Q: A leucine sits at the very tip of the target's chain, on a loop beside a group of helices. What is this protein, and what binds it in the model?

A: It is an Ustilaginales member of the family of membrane-associated proteins in eicosanoid and glutathione metabolism, and the binder is a nanobody. All structures and binding effects here are computed, not measured.

Q: Then take these sequences, each numbered sequentially, with no antibody numbering scheme.

Target: MSSITERAASFISRVNPLKDPGFAQNAERALHYNYGPVSILAAFAGSHLLLQHRLPMLFYGLDNNVYPRDDLRVNGEKHVASGKITPAQLRRLKRWEAAHYNAVGNLPIFIGAILSLQLAGASNRLINRVAGVYLSARAAFGVLYIAVEDPTLAWARTIAWWTGNITCIYGLVQAAKQLNHGVAAGTTAL

Starting binder, the first working design: EVQLVESGGGLVQTGDSLRLSCAASGSLDDYNASAWFRQAPGKQRELVARVTGNGRITYADFAKVRFTISRDTAKQTVYLQMSSLRPEDTAVYYCAVNDELGAYWGQGTQVTVSS

Predicted complex (target, then binder):
Amino acid sequence: MSSITERAASFISRVNPLKDPGFAQNAERALHYNYGPVSILAAFAGSHLLLQHRLPMLFYGLDNNVYPRDDLRVNGEKHVASGKITPAQLRRLKRWEAAHYNAVGNLPIFIGAILSLQLAGASNRLINRVAGVYLSARAAFGVLYIAVEDPTLAWARTIAWWTGNITCIYGLVQAAKQLNHGVAAGTTAL
Amino acid sequence: EVQLVESGGGLVQTGDSLRLSCAASGSLDDYNASAWFRQAPGKQRELVARVTGNGRITYADFAKVRFTISRDTAKQTVYLQMSSLRPEDTAVYYCAVNDELGAYWGQGTQVTVSS
Repeated sequence: MSSITERAASFISRVNPLKDPGFAQNAERALHYNYGPVSILAAFAGSHLLLQHRLPMLFYGLDNNVYPRDDLRVNGEKHVASGKITPAQLRRLKRWEAAHYNAVGNLPIFIGAILSLQLAGASNRLINRVAGVYLSARAAFGVLYIAVEDPTLAWARTIAWWTGNITCIYGLVQAAKQLNHGVAAGTTAL
Repeated sequence: EVQLVESGGGLVQTGDSLRLSCAASGSLDDYNASAWFRQAPGKQRELVARVTGNGRITYADFAKVRFTISRDTAKQTVYLQMSSLRPEDTAVYYCAVNDELGAYWGQGTQVTVSS
């Protein structure tokens, strides 16, 4: 006959997720989920929403909805002269604008890499690695671009930029290999 | 690194069916493809069947009609269902998976088909 202790342990396991063997398996399986599409959403949010340079301009009261691109390019020096912002703040806003446009312009290669890997049937691990390295590199690039004026640290931005893009190129090469494996095979290779 | 253990091989007669199993020690979702290969004595190892992560299947010409590859991701197992076996199907059958770094192989299971 089963003991009261065994029945109590079974009940506790069912109500405490950390004691449930199925919970641990489900958590482990979540680490292997395909995060490709969510990563594209994250890259869009980062490039189009979080790096949107109009947000800090609204904070300083500088945004002009009629000609929004002219707010820094045409009127930036006027705002310094009038005391609305400092010269350092203007330089940071210009770097923010540049980071925004760079992130938007870099998005297509990432989307292409993730979608190509999905189409090719690449592993979730490869897809997640490409996505993770790209998003991390773009976050580092954005921070370095906005925060740092020092020309000697420009190499750090260049490294971050290439890390992200080499990762996308690698993903595209792997997708191409996967898609064409059957054409070259009939052979001894997997 | 994944460990692959094949089972289900043995001695059978011409016309019999046999199902090979390959148990993986890790998640098959981490690999680009799972496959069965075979190597007859004195011959090169050859692809039998391959399935990718998104379910795309490729069979060798000799296997298209008689063999079926499948995966059970809940059990982390790759199967090869072989039917209408012939003496020329006698070989060591290997399970393999690959990723971007390389291919990983099991030890193999012997299938012998007597006339």

Rate D29E. In the binder's CDR1, Asp29 forms a backbone-to-backbone hydrogen bond with target Asn124.

A: Harmful, most likely: predicted binding falls, and the working design stands. The variant has no reliable placement on the target. Glutamate could make the same backbone bond, so that contact doesn't explain the drop.

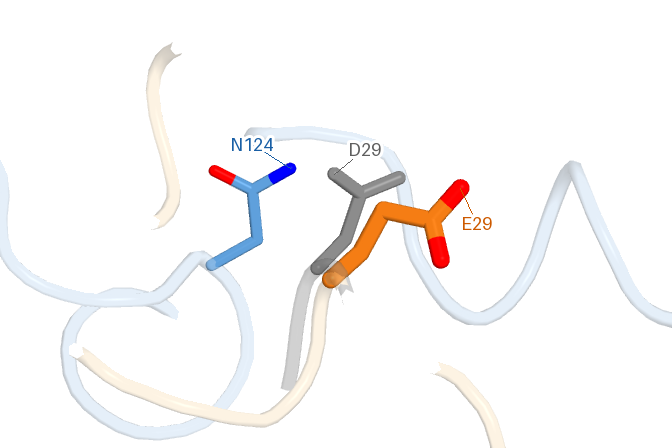
D29E near target Asn124, with the old side chain gray, the new one orange and target residues blue. Each close-up shows one of several predicted models, with close polar atoms joined by dashes; some don't hold up in repeat predictions, and the text doesn't count them.

Q: Is Y31R+D99G a stronger binder? Tyr31 in CDR1 grazes target Ser123 and Arg125, while Asp99 in CDR3 forms a salt bridge with Arg125.

A: No, it is predicted to be far weaker, and no dependable pose emerges. Removing an acid and adding a positive charge near Arg125 could both hurt, but their effects can't be separated.

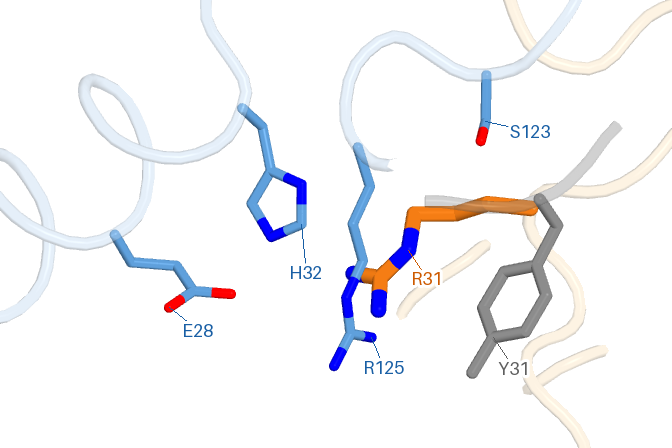
Y31R with target Glu28, His32, Ser123 and Arg125.

Q: Is D30Y worth it? Asp30 in CDR1 hydrogen-bonds to target His32 and rests against Arg125.

A: Probably not; binding is predicted to fall. The model cannot place this variant with confidence. A bulky, neutral ring may suit the spot beside an arginine less than a small acid does.

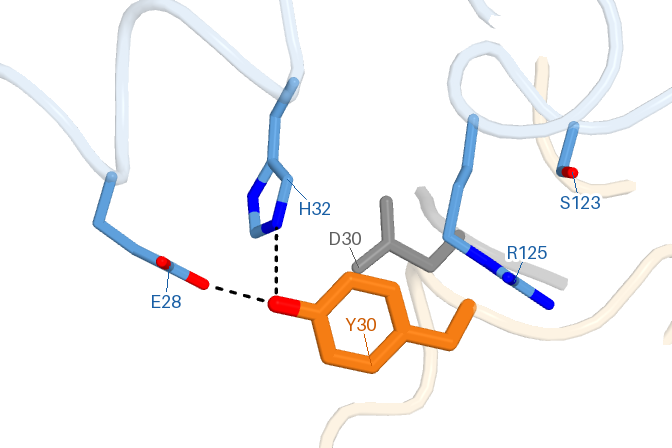
D30Y with target Glu28, His32, Ser123 and Arg125.

Q: Rate A35L+N54Y. Ala35 in CDR1 brushes the target's terminal Leu190. Asn54 in CDR2 hydrogen-bonds to the backbone of target Leu119 and lies against Gly121.

A: Predicted to be harmful, with the pose left uncertain. Both side chains grow, and tyrosine gives up the amide that reaches the target backbone, so either could be responsible.

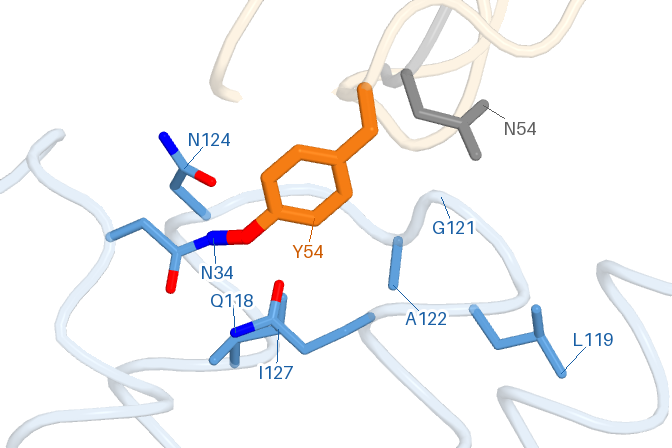
N54Y with target Gln118, Leu119, Gly121 and their neighbors.

Q: Does D30S bind more strongly? It again replaces the aspartate touching target His32 and Arg125.

A: No, the prediction is weaker binding, without a trustworthy pose. Since small serine loses ground as large tyrosine does, the missing charge is a likelier explanation than bulk alone.

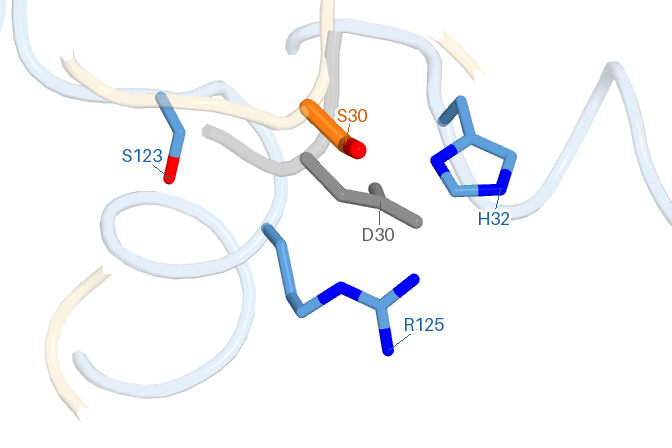
D30S with target His32, Ser123 and Arg125.

Q: What about E100D? Glu100 in CDR3 forms a salt bridge with target Arg129 and leans on Tyr170.

A: A gain in binding is predicted, and this becomes the working design. Asp100 keeps the salt bridge, adds a hydrogen bond to Tyr170, and nestles against target Leu126, Tyr170 and Gln174. The shorter side chain seems to position the same charge better among these helices. The gain comes even though binder Asp99 loses its salt bridge to Arg125.

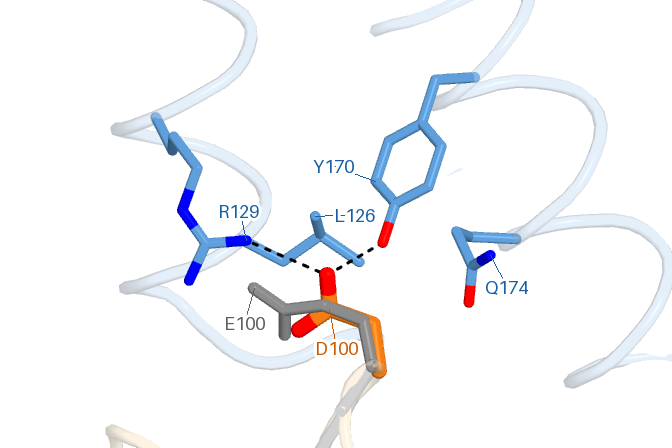
E100D with target Leu126, Arg129, Tyr170 and Gln174.

Q: Rate D29E on this background, where Asp29 still has its backbone bond to target Asn124.

A: Neutral, most likely, for predicted binding, so it isn't kept. Glu29 only skims target Ser123 and Asn124. Losing the bond seems to cost little here.

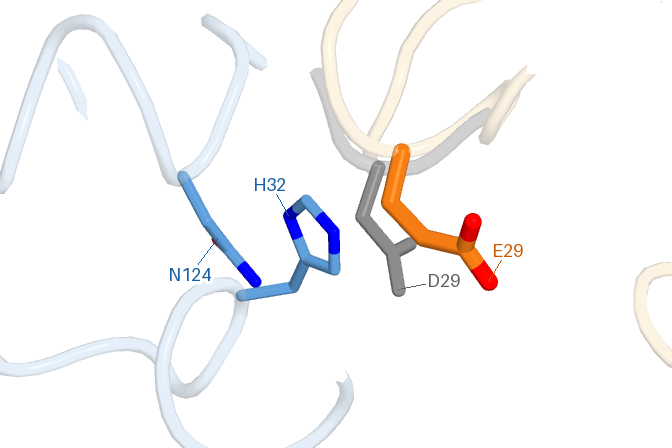
D29E with target His32 and Asn124.

Q: Is N32Q+A33K stronger? In CDR1, Asn32 hydrogen-bonds to the backbone of target Ser123, and it both touches Gln178 and bonds to it through its own backbone. Ala33 lightly touches target Leu190.

A: No, it is expected to be much weaker, and it finds no convincing pose. Two longer, flexible side chains, one charged, may disrupt a close fit. This round can't say which matters more.

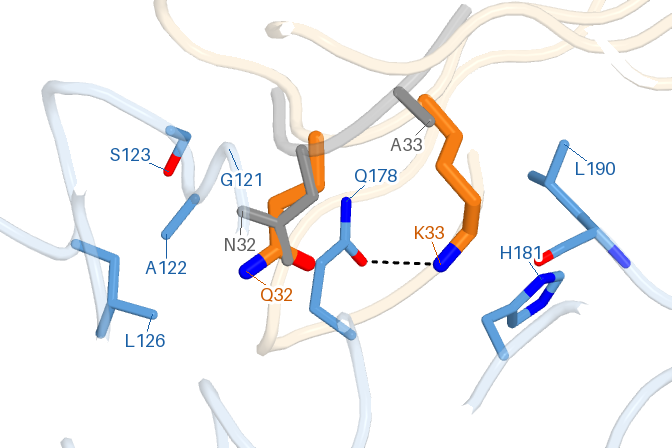
N32Q+A33K with target Ser123, Gln178, Leu190 and their neighbors.

Q: Would G53P+N54D be worthwhile? In CDR2, Gly53 shares a backbone hydrogen bond with target Gly121. Asn54 touches Gly121 and now bonds to the backbones of both Gln118 and Leu119.

A: Probably not; predicted binding drops. Pro53 makes only glancing contact with Gly121 and Ser123, and Asp54 merely rests on Gly121, although binder Arg56 gains a bond to the Leu119 backbone. Proline has no backbone NH and aspartate no side-chain donor, so both may be poor partners for exposed target carbonyls.

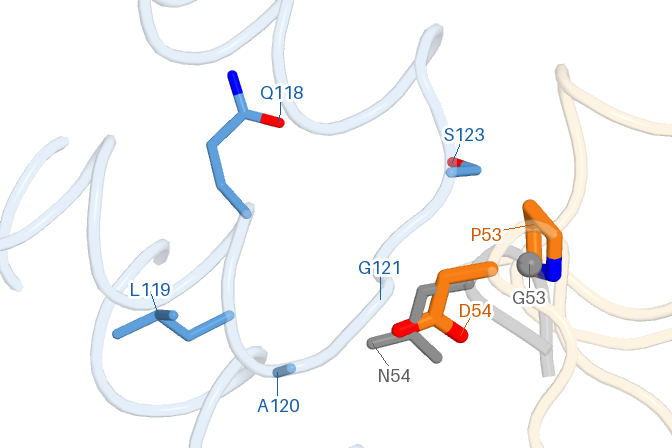
G53P+N54D with target Gln118, Leu119, Ala120, Gly121 and Ser123.

Q: Rate D30N+N54H. In the working design, Asp30 bonds to target His32 and forms a salt bridge with Arg125, while Asn54 holds the backbone of Gln118 and Leu119.

A: Harmful, by prediction. Asn30 keeps the His32 bond and still touches Arg125, but cannot form the salt bridge. His54 stays against Gly121 without the backbone bonds. Either loss could account for the decline.

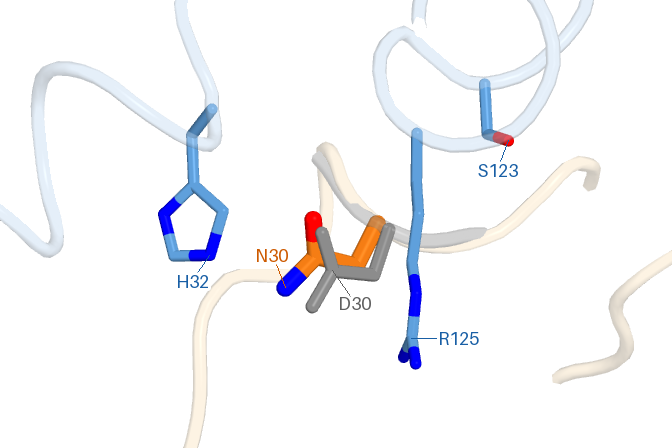
D30N with target His32, Ser123 and Arg125.

Q: Is D30G a stronger binder? It removes the side chain that engages target His32 and Arg125.

A: No, it is modelled as weaker. Gly30 has only faint contact with Ser123 and Arg125, and a new contact between binder Gln44 and target Thr188 doesn't compensate. Every substitute tried here lacks the negative charge, which suggests that the charge matters.

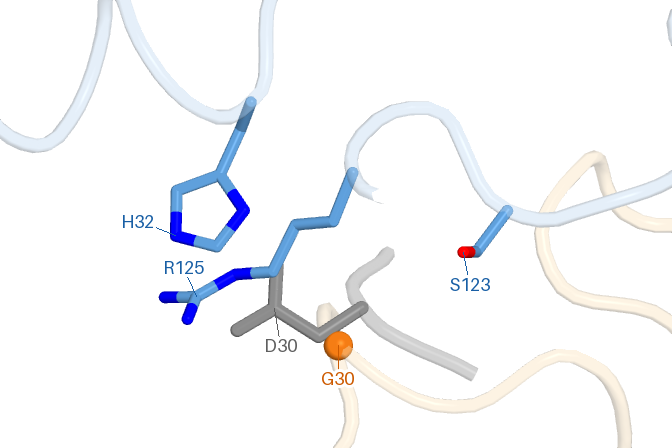
D30G with target His32, Ser123 and Arg125.

Q: Is R50D worth making? Arg50 in CDR2 hydrogen-bonds to target Gln178 and lies along His181 and Leu190.

A: Probably not; a loss of binding is expected. Asp50 has no lasting contact with the target, and the binder shifts position. Aspartate is presumably too short to span the gap, and it also reverses the charge.

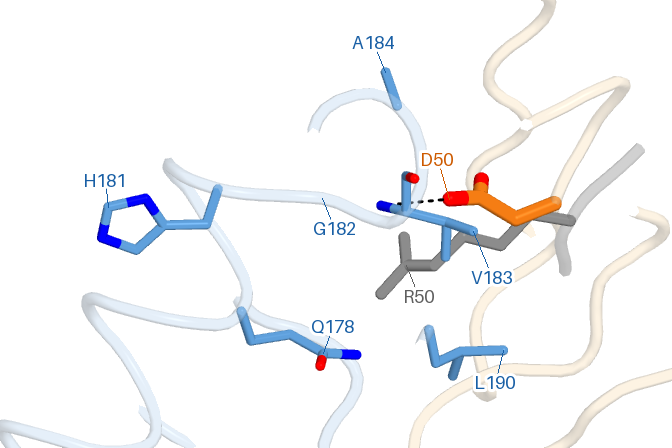
R50D with target Gln178, His181, Leu190 and their neighbors.

Q: Rate S27H+N32H, both in CDR1. Ser27 sits against target His32, and Asn32 bonds to target Ser123 and Gln178.

A: Beneficial, most likely: predicted binding rises, and the working design takes both. Binder His27 hydrogen-bonds to target Glu28 and His32. The binder's own His32 keeps the bond to the Ser123 backbone and fits against Ala122, Ser123, Leu126 and Gln178, though the bond to Gln178 goes.

Elsewhere, Asp29 settles against target Asn124, while Arg50 and Gly53 lose their bonds to Gln178 and Gly121. Histidine offers a flat surface along with hydrogen bonding, which may suit both sites, but neither replacement is tested alone.

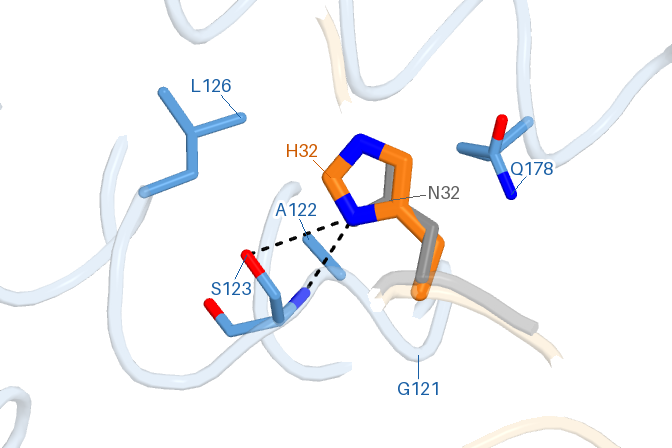
N32H with target Gly121, Ala122, Ser123, Leu126 and Gln178.

Q: Is D29E stronger now, with Asp29 both touching target Asn124 and bonded to its backbone?

A: No, it is predicted to bind about as well, and Asp29 stays. Glu29 makes the same contacts. The extra length appears to offer nothing on any background tried.

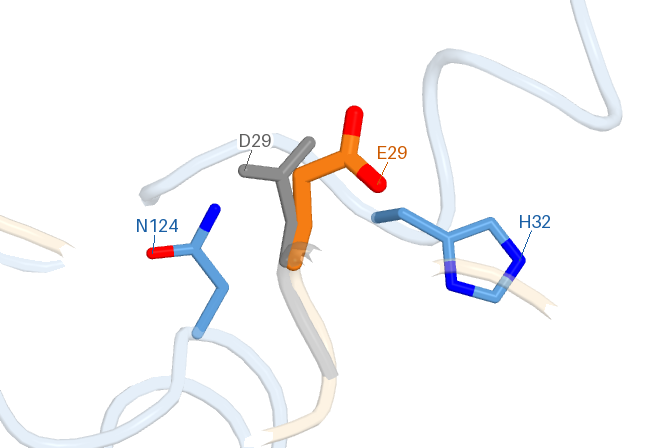
D29E with target His32 and Asn124.

Q: How about D100Q? Asp100 forms a salt bridge with target Arg129, bonds to Tyr170, and touches Leu126 and Gln174.

A: Binding is predicted to fall sharply, and no secure pose remains. Glutamine is about the size of the original glutamate but uncharged, which points to the pairing with Arg129 as an anchor.

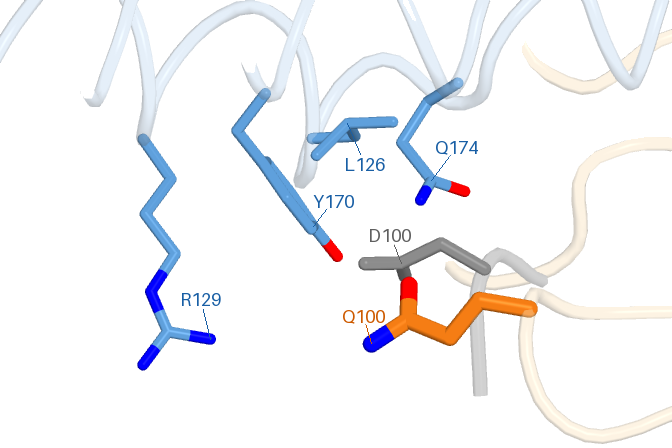
D100Q with target Leu126, Arg129, Tyr170 and Gln174.

Q: Rate N98R+D100L, both in CDR3. Asn98 rests on target Leu190, and Asp100 pairs with Arg129 and Tyr170.

A: Very harmful, the model predicts, and the placement is unreliable. Leucine can form neither the salt bridge nor the hydrogen bond. Losing that acid may be enough, so the effect of Arg98 is unknown.

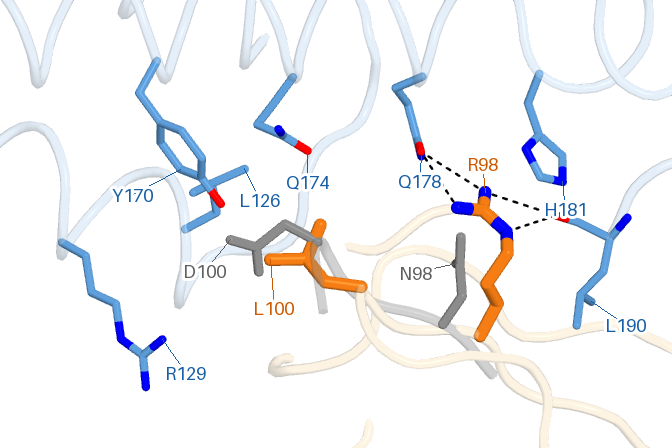
N98R+D100L with target Arg129, Tyr170, Leu190 and their neighbors.

Q: Is N54K+D100Q a stronger binder? Asn54 bonds to the backbone of target Gln118 and Leu119, and Asp100 has its salt bridge to Arg129.

A: No, it is computed to be far weaker, again with no settled pose. D100Q alone brings a large predicted loss, so this says little about Lys54 beyond its failure to rescue the design.

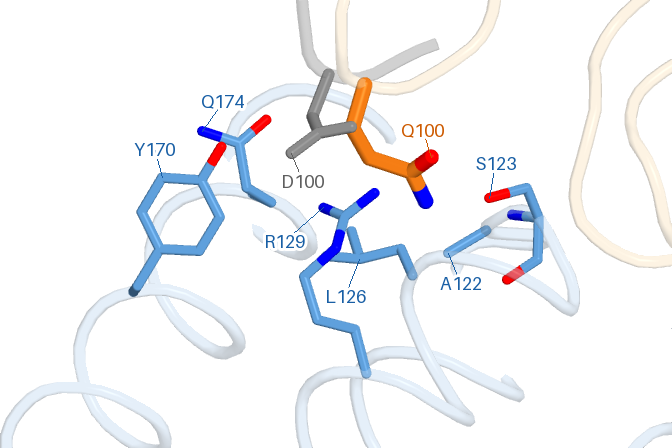
D100Q, laid onto the earlier design's pose, with target Leu126, Arg129, Tyr170 and their neighbors.

Q: Is G53N+L101F worth it? Gly53 in CDR2 now only brushes target Gly121, and Leu101 in CDR3 has no consistent contact with the target.

A: Probably, yes. A gain in binding is predicted, and both are carried forward. Asn53 restores the backbone bond to Gly121, bonds to target Asn124 and the Ala122 backbone, and touches Ser123. Phe101 lies against target Arg129, and binder Arg56 gains a bond to the Ala120 backbone. An amide plausibly suits this exposed loop, and an aromatic ring can pair well with arginine, but the credit can't be divided.

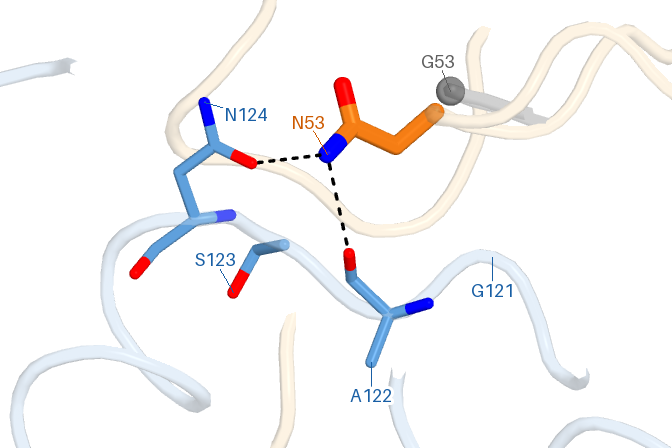
G53N with target Gly121, Ala122, Ser123 and Asn124.

Q: Which design comes out best overall?

A: That one, carrying S27H+N32H+G53N+E100D+L101F. It is predicted to bind far better than the start, though confidence in its modelled interface is only moderate.

Final binder: EVQLVESGGGLVQTGDSLRLSCAASGHLDDYHASAWFRQAPGKQRELVARVTNNGRITYADFAKVRFTISRDTAKQTVYLQMSSLRPEDTAVYYCAVNDDFGAYWGQGTQVTVSS

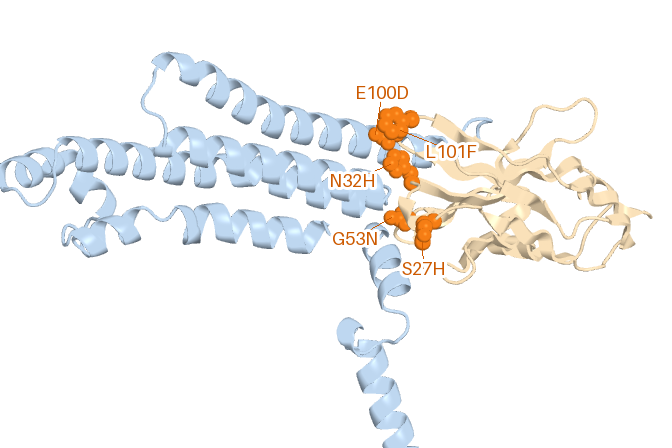
The final complex, with the target pale blue, the binder pale orange and the side chains that differ from the start as orange spheres.

Q: What does this target want from a binder?

A: The predictions favor acids facing its arginines: a short one at binder position 100 for Arg129 and Tyr170, and aspartate at 30 for Arg125 and His32. They favor asparagines at 53 and 54, bonding to the target from Gln118 to Asn124, largely through its backbone. Histidines at 27 and 32 and phenylalanine at 101 add ring contacts, though these, like the asparagines, are judged only in paired replacements.

Binder Arg50 supplies the reach to target His181 and Leu190, and Asn98 and the untested framework residue Phe37 also cover that tail. The predictions argue against neutralizing 30 or 100, putting a short acid at 50 and, less certainly, giving up the hydrogen-bond donors at 53 and 54. Lengthening the acid at 29 brings no predicted gain.